# Reshaping a nanobody against Cmr5

Let's begin with a glutamate, a charged residue sitting among leucines and valines on a helical face. It belongs to our target, Cmr5, a protein associated with type III-B CRISPR systems, here from TACK group archaea.

Here is the target: MEIVKAVLENNYKYFYSQIKSETSYRNIHEILATILDTAEGMNPNDAISFLKKQLPRVYVIIEYQNARGQIYNGLRDLLINVINELLSANASNIKDLIRNARLLIDSLAVIAKEVG

And here is our starting nanobody: AVQLQASGGGFVQPGGSLRLSCAASGFTAGPGAMGWFRQAPGKEREFVSAIGTVLGGTYYADSVKGRFTISRDNSKNTVYLQMNSLRAEDTATYYCARTSKPLTPDGYRASAYGVWGQGTQVTVSS

Predicted complex (target, then binder):
């Protein structure tokens, strides 16, 4: 709940300004959601290994979309920070990090819907 | 400039509890972590706990796991360290610190943190 409030209540206007369109965000959201849902089904050590293999590609995609003007700098920075926290996971915190990342990207999807 | 202000230290008997606070001023949400370190006289500064600024992942030194809890209140831009079951060896000056770098396996090292608060003394004695 703390993450949902941080996005939708405390920083709503900022993130609204950082999302170009629902479509541009949906592309990144779908990729991350698939990776996170897959990792959620794994034991902690397997999830850590899986994320280390999958997330570097997502980083490249985010940077590319930012260079194309499809993802604004504030959204880019947030998503890169999510990736870096996930890559820093250990067995004791990986499950919480996956859950929190999923909540965060879903909260952004609510804002992206309002942007249209 | 970001400034950090640690508070909440004091004198407590073994088995007691204290809650430290680290308030940030001029601080904006961004990548990295807030961390707690401690230094006893004659010893090197050692990692205690950290919390990631985006996802809120928590990290603890083995010596404090199960006894200390780090948390944050984003509305107050404040990080807390709840210290329970305190022992004489927890006696130290406690410092809060901020890194703008992503948490890495080296995020337990003081050298990874670029912004430091003034310390608050915790003394655990019979």
């Amino acid at each position: 709940m703390e993450i949902v409030k941080a996005v939708l209540e405390n920083n709503y206007k900022y993130f609204y300004s950082q999302i170009k369109s629902e479509t541009s965000y949906r592309n990144i959201h779908e990729i991350l959601a698939t990776i996170l849902d897959t990792a959620e089904g794994m034991n902690p050590n397997d999830a850590i290994s899986f994320l280390k293999k999958q997330l570097p590609r997502v980083y490249v995609i985010i940077e590319y979309q930012n260079a194309r003007g499809q993802i604004y700098n504030g959204l880019r920075d947030l998503l890169i920070n999510v990736i870096n926290e996930l890559l820093s996971a250990n067995a004791s915190n990986i499950k919480d990090l996956i859950r929190n990342a999923r909540l965060l990207i879903d909260s952004l999807a609510v804002i992206a819907k309002e942007v249209g | 400039a970001v400034q950090l202000q640690a508070s909440g230290g004091g004198f407590v008997q073994p088995g007691g509890s204290l809650r430290l606070s680290c308030a940030a001023s001029g601080f904006t949400a961004g990548p990295g972590a807030m961390g707690w370190f401690r230094q006893a006289p004659g010893k090197e500064r050692e990692f205690v706990s950290a919390i990631g600024t985006v996802l809120g992942g928590t990290y603890y030194a083995d010596s404090v796991k199960g006894r200390f809890t780090i948390s944050r209140d984003n509305s107050k831009n404040t990080v807390y360290l709840q210290m329970n079951s305190l022992r004489a060896e927890d006696t130290a000056t406690y410092y809060c610190a901020r890194t703008s770098k992503p948490l890495t396996p080296d995020g337990y090292r003081a050298s990874a943190y670029g912004v430091w608060g003034q310390g608050t003394q915790v003394t655990v004695s019979s």

Every structure is predicted, and every outcome is computed from its interface, not measured. Numbering is sequential along each chain and follows no antibody scheme.

Each design modifies the best so far, which I'll call the template. The residues that change are always the binder's, and those they touch, like our glutamate, Glu85, are the target's.

## Gly30 to Ser, Tyr108 to Leu

We start at Gly30 in CDR1 and Tyr108 in CDR3, neither in steady contact. With serine and leucine there, the variant is predicted to bind about as strongly as the template, which we keep. The new residues find no steady partner either.

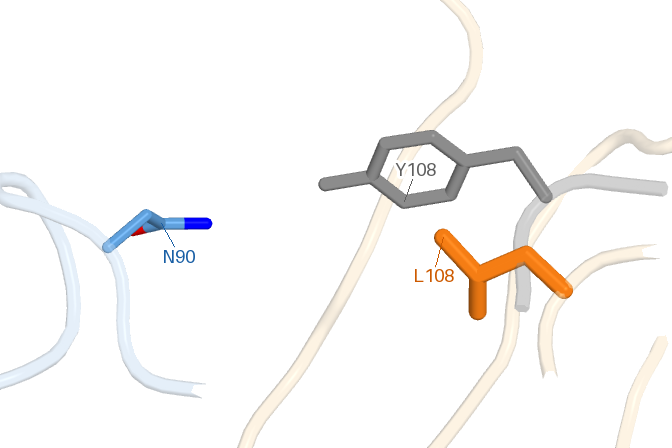
Tyr108 to Leu, with the old side chain gray, the new one orange and target Asn90 blue. Here and below, any dashes link polar atoms that lie close in one sampled model; the text counts only contacts that most of the models share.

## Gly52 to Asn, Gly57 to Ser

Both CDR2 glycines graze Glu85, and Gly57 also brushes Leu97. Modeled together, these changes appear to impair binding. No reliable pose emerges, so contacts can't tell us why.

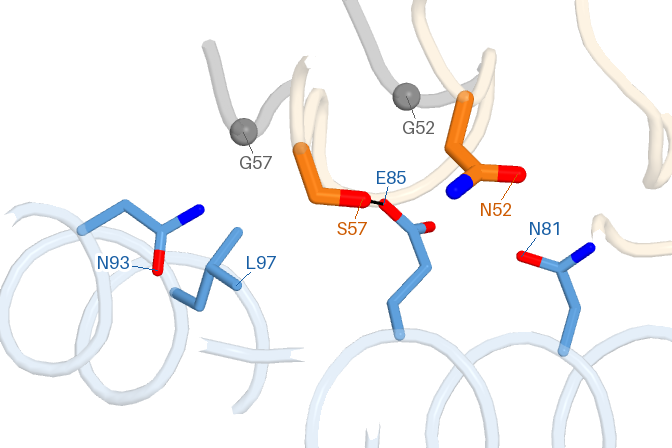
Gly52 to Asn and Gly57 to Ser, with target Asn81, Glu85, Asn93 and Leu97.

## Gly57 to Ala, Pro102 to Gln

Now Gly57 changes alongside CDR3's Pro102, which rests on Asn84. The predicted outcome is essentially no change, so the template stays. Ala57 lies against Glu85 and Leu97 and hydrogen-bonds to Glu85 through its backbone, while Gln102 meets Ile80. Binder Leu55 loses Leu97, so gains and losses may cancel.

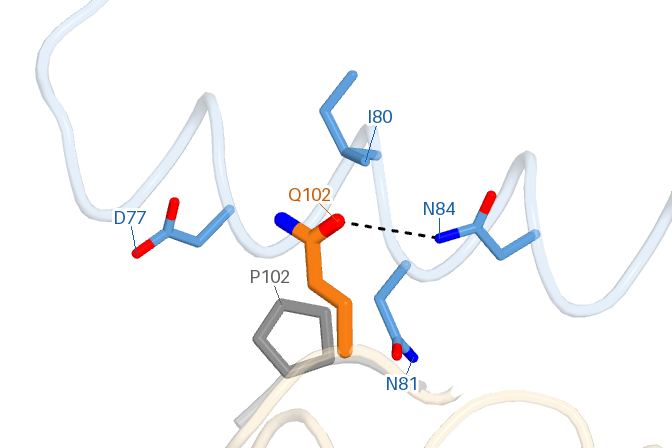
Pro102 to Gln, the old binder overlaid on the new pose, with target Ile80 and Asn84.

## Val54 to Lys, Leu55 to Arg

In CDR2, Val54 touches Leu78 and Asn81, and Leu55 nestles among Val82, Glu85, Leu86, Leu97, Asn100 and Ala101. Both backbones hydrogen-bond to Glu85. Were the binder to take these changes, we would expect a large loss of binding. There is no trustworthy pose; plausibly, this greasy patch resists buried charges despite the nearby glutamate.

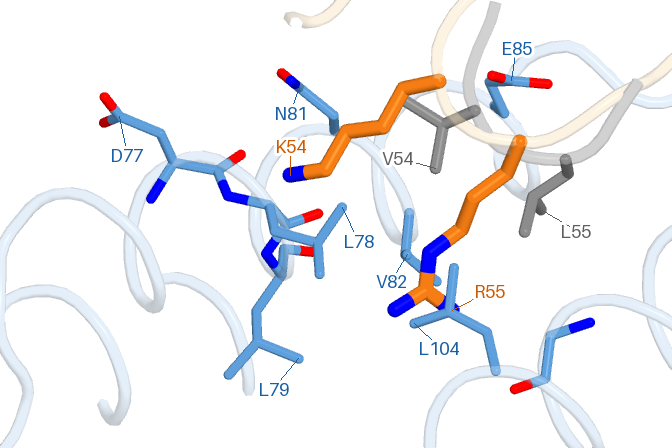
Val54 to Lys and Leu55 to Arg, overlaid on the earlier pose, with target Leu78, Val82 and Glu85.

## Pro31 to Ser, Gly52 to Tyr

Pro31 leans on Asn81, while Gly52 skims Glu85. For this pair of changes, predicted association is on par with the template, which stays. Tyr52 lies against Glu85 and Ser88, perhaps offsetting Ser31's fainter contact with Asn81.

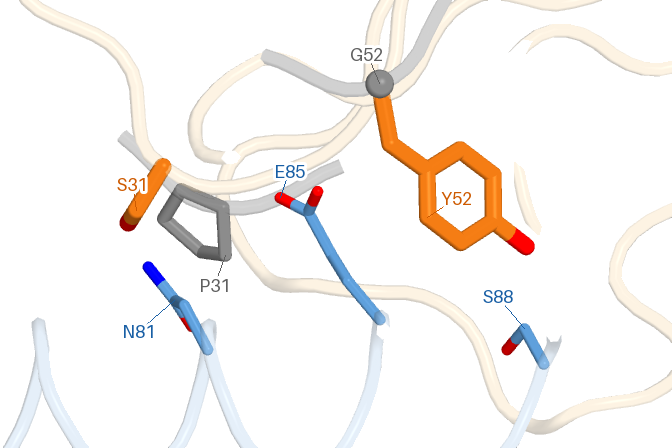
Pro31 to Ser and Gly52 to Tyr, with target Asn81, Glu85 and Ser88.

## Pro31 to Leu, Leu55 to Tyr

This design replaces the proline on Asn81 and the leucine in the pocket by Val82. It is predicted to bind far less strongly than the template. No convincing pose appears, and tyrosine may be too bulky for that pocket.

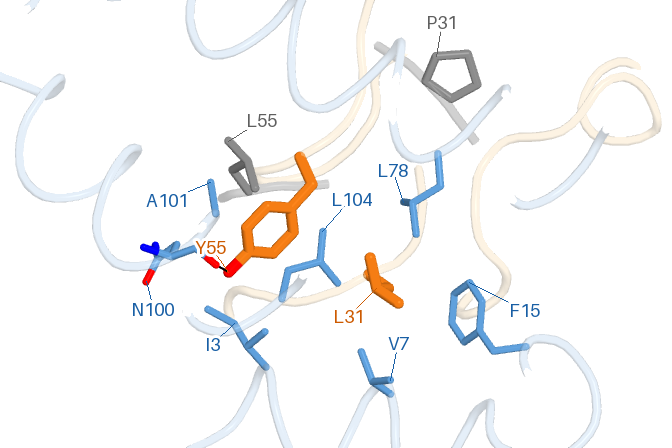
Pro31 to Leu and Leu55 to Tyr, with target Phe15, Leu78, Ala101 and Leu104.

## Ala29 to Leu, Tyr108 to Arg

Neither Ala29 in CDR1 nor Tyr108 holds a steady contact. In the model, these changes appear to enhance binding, and this becomes our template. Leu29 reaches Ala6 and Phe15, while Arg108 only brushes Asn90. The added hydrophobic contact is the likelier cause, though we can't separate the two.

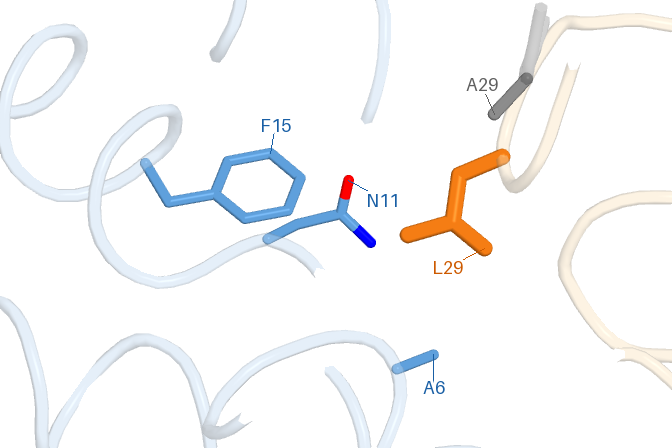
Ala29 to Leu, with target Ala6, Asn11 and Phe15.

## Leu29 to Ile, Leu55 to Lys

Here two leucines change, one on Ala6 and Phe15, the other in the pocket. The computed outcome is a large loss, with no dependable pose. Burying lysine's charge is probably costly.

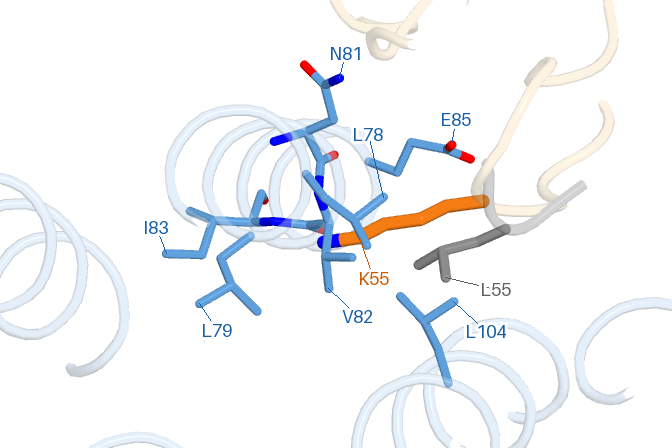
Leu55 to Lys, overlaid on the earlier pose, with target Leu78, Val82 and Glu85.

## Leu29 to Ile, Leu103 to Arg

The same Leu29 change now accompanies one at Leu103, which grazes Asn84, Glu85 and Ser88. Were we to adopt both, predicted binding would fall. Ile29 keeps Phe15 but loses Ala6. Arg103 forms a salt bridge with Glu63, yet approaches the target's Arg76. Lost packing or repulsion could be responsible.

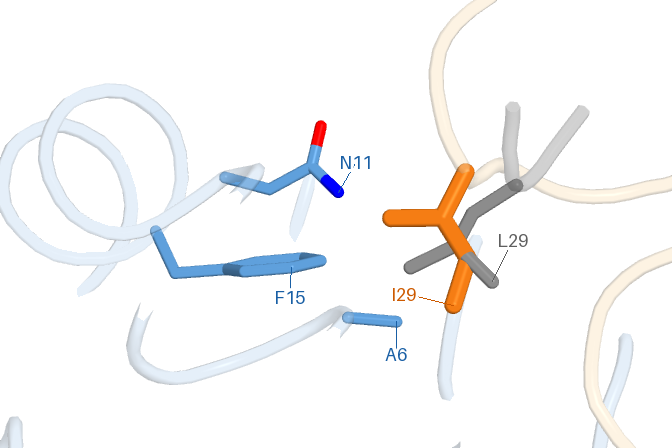
Leu29 to Ile, with target Ala6, Asn11 and Phe15.

## Gly52 to His, Leu55 to Ile

We return to Gly52, beside Glu85, and the pocket leucine. With these changes, modeled association is disfavored relative to the template. The pose shifts: His52 meets Asn81, and Ile55 sits on Leu78, Asn81 and Val82. Binder Leu29 loses Phe15, and binder Val54 loses its bond to Glu85. Side-chain shape may matter here as well as greasiness.

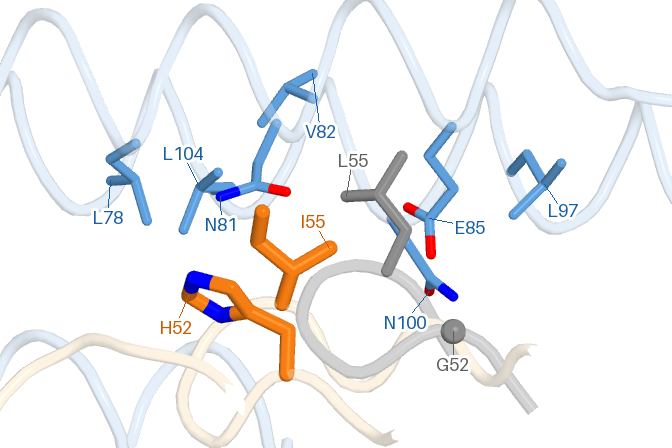
Gly52 to His and Leu55 to Ile, with target Leu78, Asn81, Val82 and Glu85.

## Gly30 to Lys, Leu55 to Phe

In this template Gly30 just reaches Asn81, and Leu55 occupies its pocket. The variant is predicted to bind far less strongly. Its pose is uncertain, but a rigid ring may not fit where leucine does.

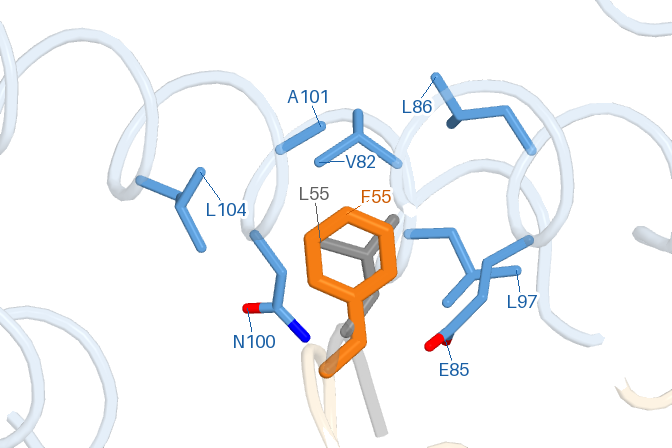
Leu55 to Phe, with target Val82, Leu86, Leu97 and Ala101.

## Gly30 to Ser, Gly107 to Val

Now take two glycines: Gly30, lightly touching Asn81, and Gly107 in CDR3, without a steady partner. Modeled together, the changes appear to enhance binding greatly, giving us a new template. Neither new residue makes steady contact, but elsewhere binder Leu29 gains Val7 and binder Thr104 gains Asn84. Replacing flexible glycines may settle the loops, though the contacts don't establish that.

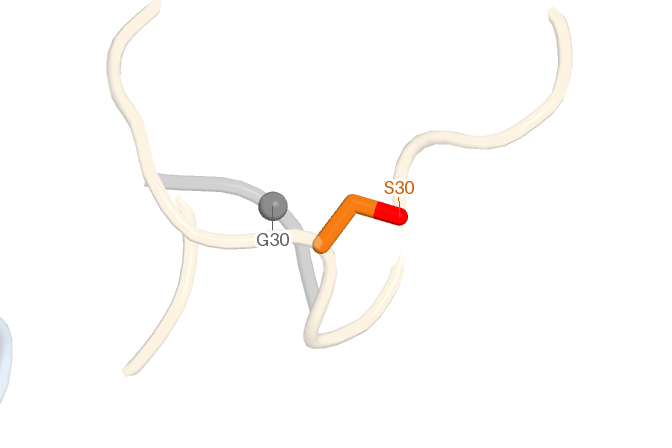
Gly30 to Ser, with no target residue close enough to draw.

## Leu55 to Phe, Pro102 to Val

Leu55 still sits among Val82, Leu86 and Ala101, and Pro102 on Asn84. The predicted result of changing both is a large loss. Again phenylalanine comes with no reliable pose, which strengthens the suspicion of a poor fit.

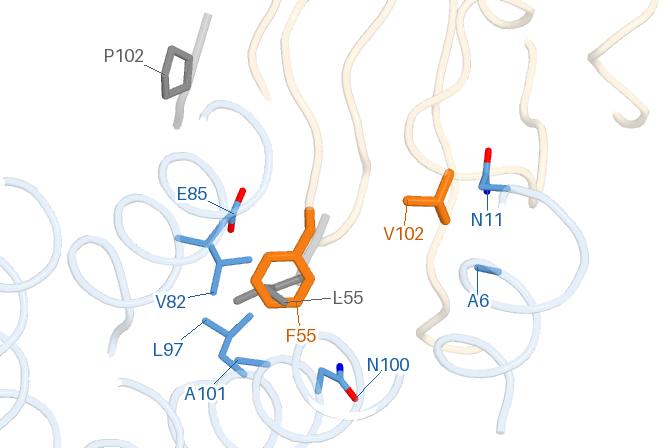
Leu55 to Phe and Pro102 to Val, with target Val82, Glu85, Asn100 and Ala101.

## Val54 to Met, Tyr59 to Ser

Val54 rests against Leu78, and Tyr59 against Ser88. Were the binder to carry these changes, modeled binding would drop sharply. Met54 keeps valine's contacts and adds Asn81, but Ser59 has no steady partner. Binder Leu29 loses Val7, and binder Thr53 its backbone bond to Glu85. Those losses probably outweigh the gain.

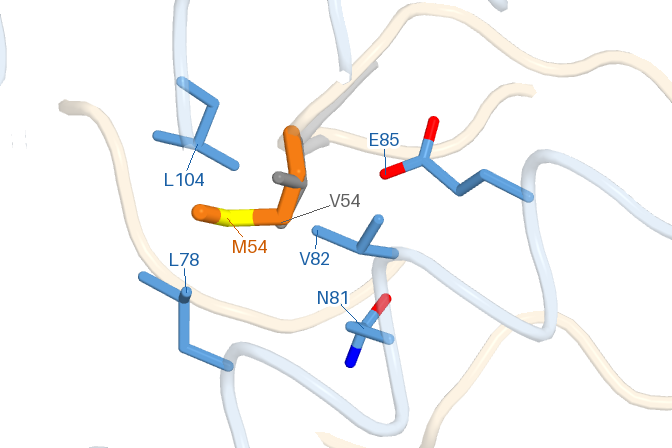
Val54 to Met, with target Leu78, Asn81 and Glu85.

## Gly57 to Ser, Pro102 to Val

Gly57's backbone now hydrogen-bonds to Glu85, while Pro102 touches Asn84. For this design, computed association is strongly disfavored. Ser57 adds contacts with Glu85 and Leu97, and Val102 moves to Asp77, but binder Thr53 loses its bond to Glu85 and binder Leu103 its packing there. Local gains may come at the cost of the wider fit.

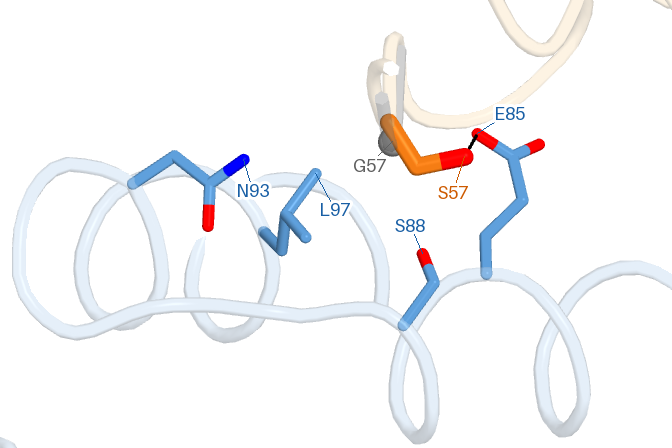
Gly57 to Ser, with target Glu85, Ser88, Asn93 and Leu97.

## Leu29 to Ser, Leu55 to Asp

Leu29 covers Ala6, Val7, Phe15 and Leu104, and Leu55 holds the pocket. With both replaced, the variant is predicted to bind far less strongly. No credible pose remains, presumably because polar groups suit neither hydrophobic patch.

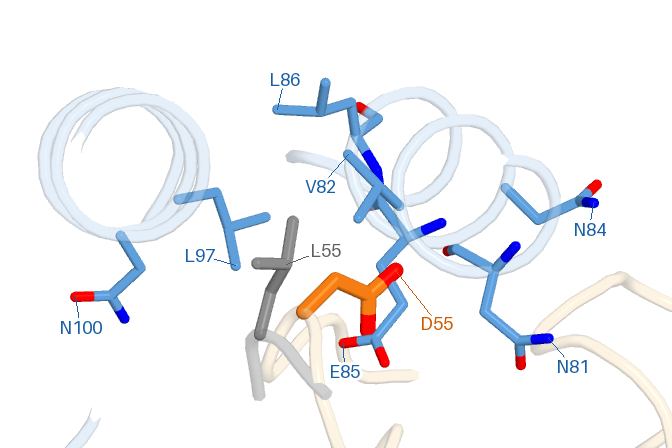
Leu55 to Asp, overlaid on the earlier pose, with target Val82, Glu85 and Leu86.

## Thr28 to Ile, Gly57 to Asp

Thr28 brushes Ala6, and Gly57 offers its backbone to Glu85. In the model, these changes appear to impair binding severely. Ile28 meets Asn10, while Asp57 keeps the backbone bond, presses on Glu85 and Leu97, and bonds to Asn93. Binder Thr53 and Asn74 lose their bonds to Glu85 and Glu2, respectively. An acid beside Glu85 may strain the arrangement.

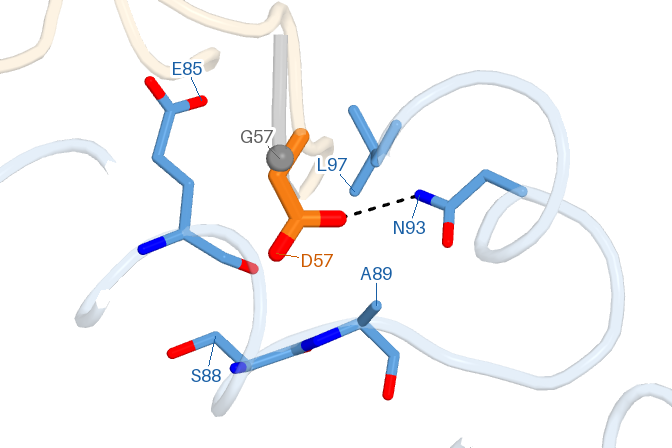
Gly57 to Asp, with target Glu85, Asn93 and Leu97.

## Ala29 to Leu, Gly30 to Ser, Gly107 to Val, Tyr108 to Arg

Our best design carries these four changes and is predicted to bind far better than the start.

Here is its sequence: AVQLQASGGGFVQPGGSLRLSCAASGFTLSPGAMGWFRQAPGKEREFVSAIGTVLGGTYYADSVKGRFTISRDNSKNTVYLQMNSLRAEDTATYYCARTSKPLTPDVRRASAYGVWGQGTQVTVSS

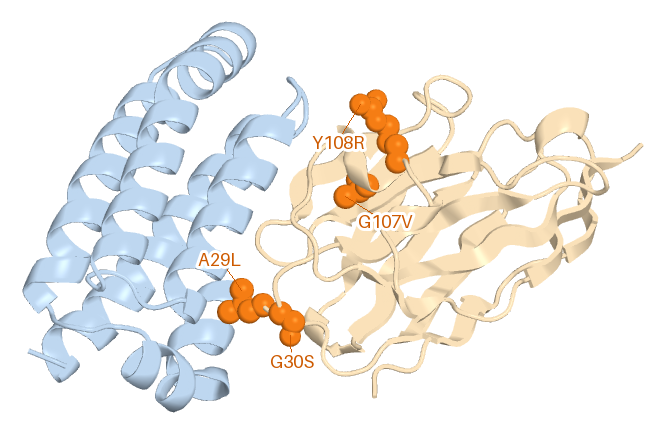
The final complex, target pale blue and binder pale orange, with side chains that differ from the start as orange spheres.

So what does Cmr5 want? Since the changes come in pairs, single-position lessons are inferences. The predictions favor a CDR2 backbone, from Thr53 through Gly57, that hydrogen-bonds to the target's Glu85. They favor leucine at binder position 55, in the pocket, and at 29, on the patch around the target's Phe15. In support, binder Pro31 rests on Asn81, Val54 on Leu78, Tyr59 on Ser88, and Pro102 and Thr104 on Asn84. The binder's Ser30 and Val107 are favored together, apparently indirectly.

And what should you avoid? Every design with a charged, aromatic or beta-branched residue at 55 fares worse in the predictions, as does every one with serine or aspartate at 57. Around that glutamate, they favor a loop that keeps position 57 small and lets its backbone make the hydrogen bonds.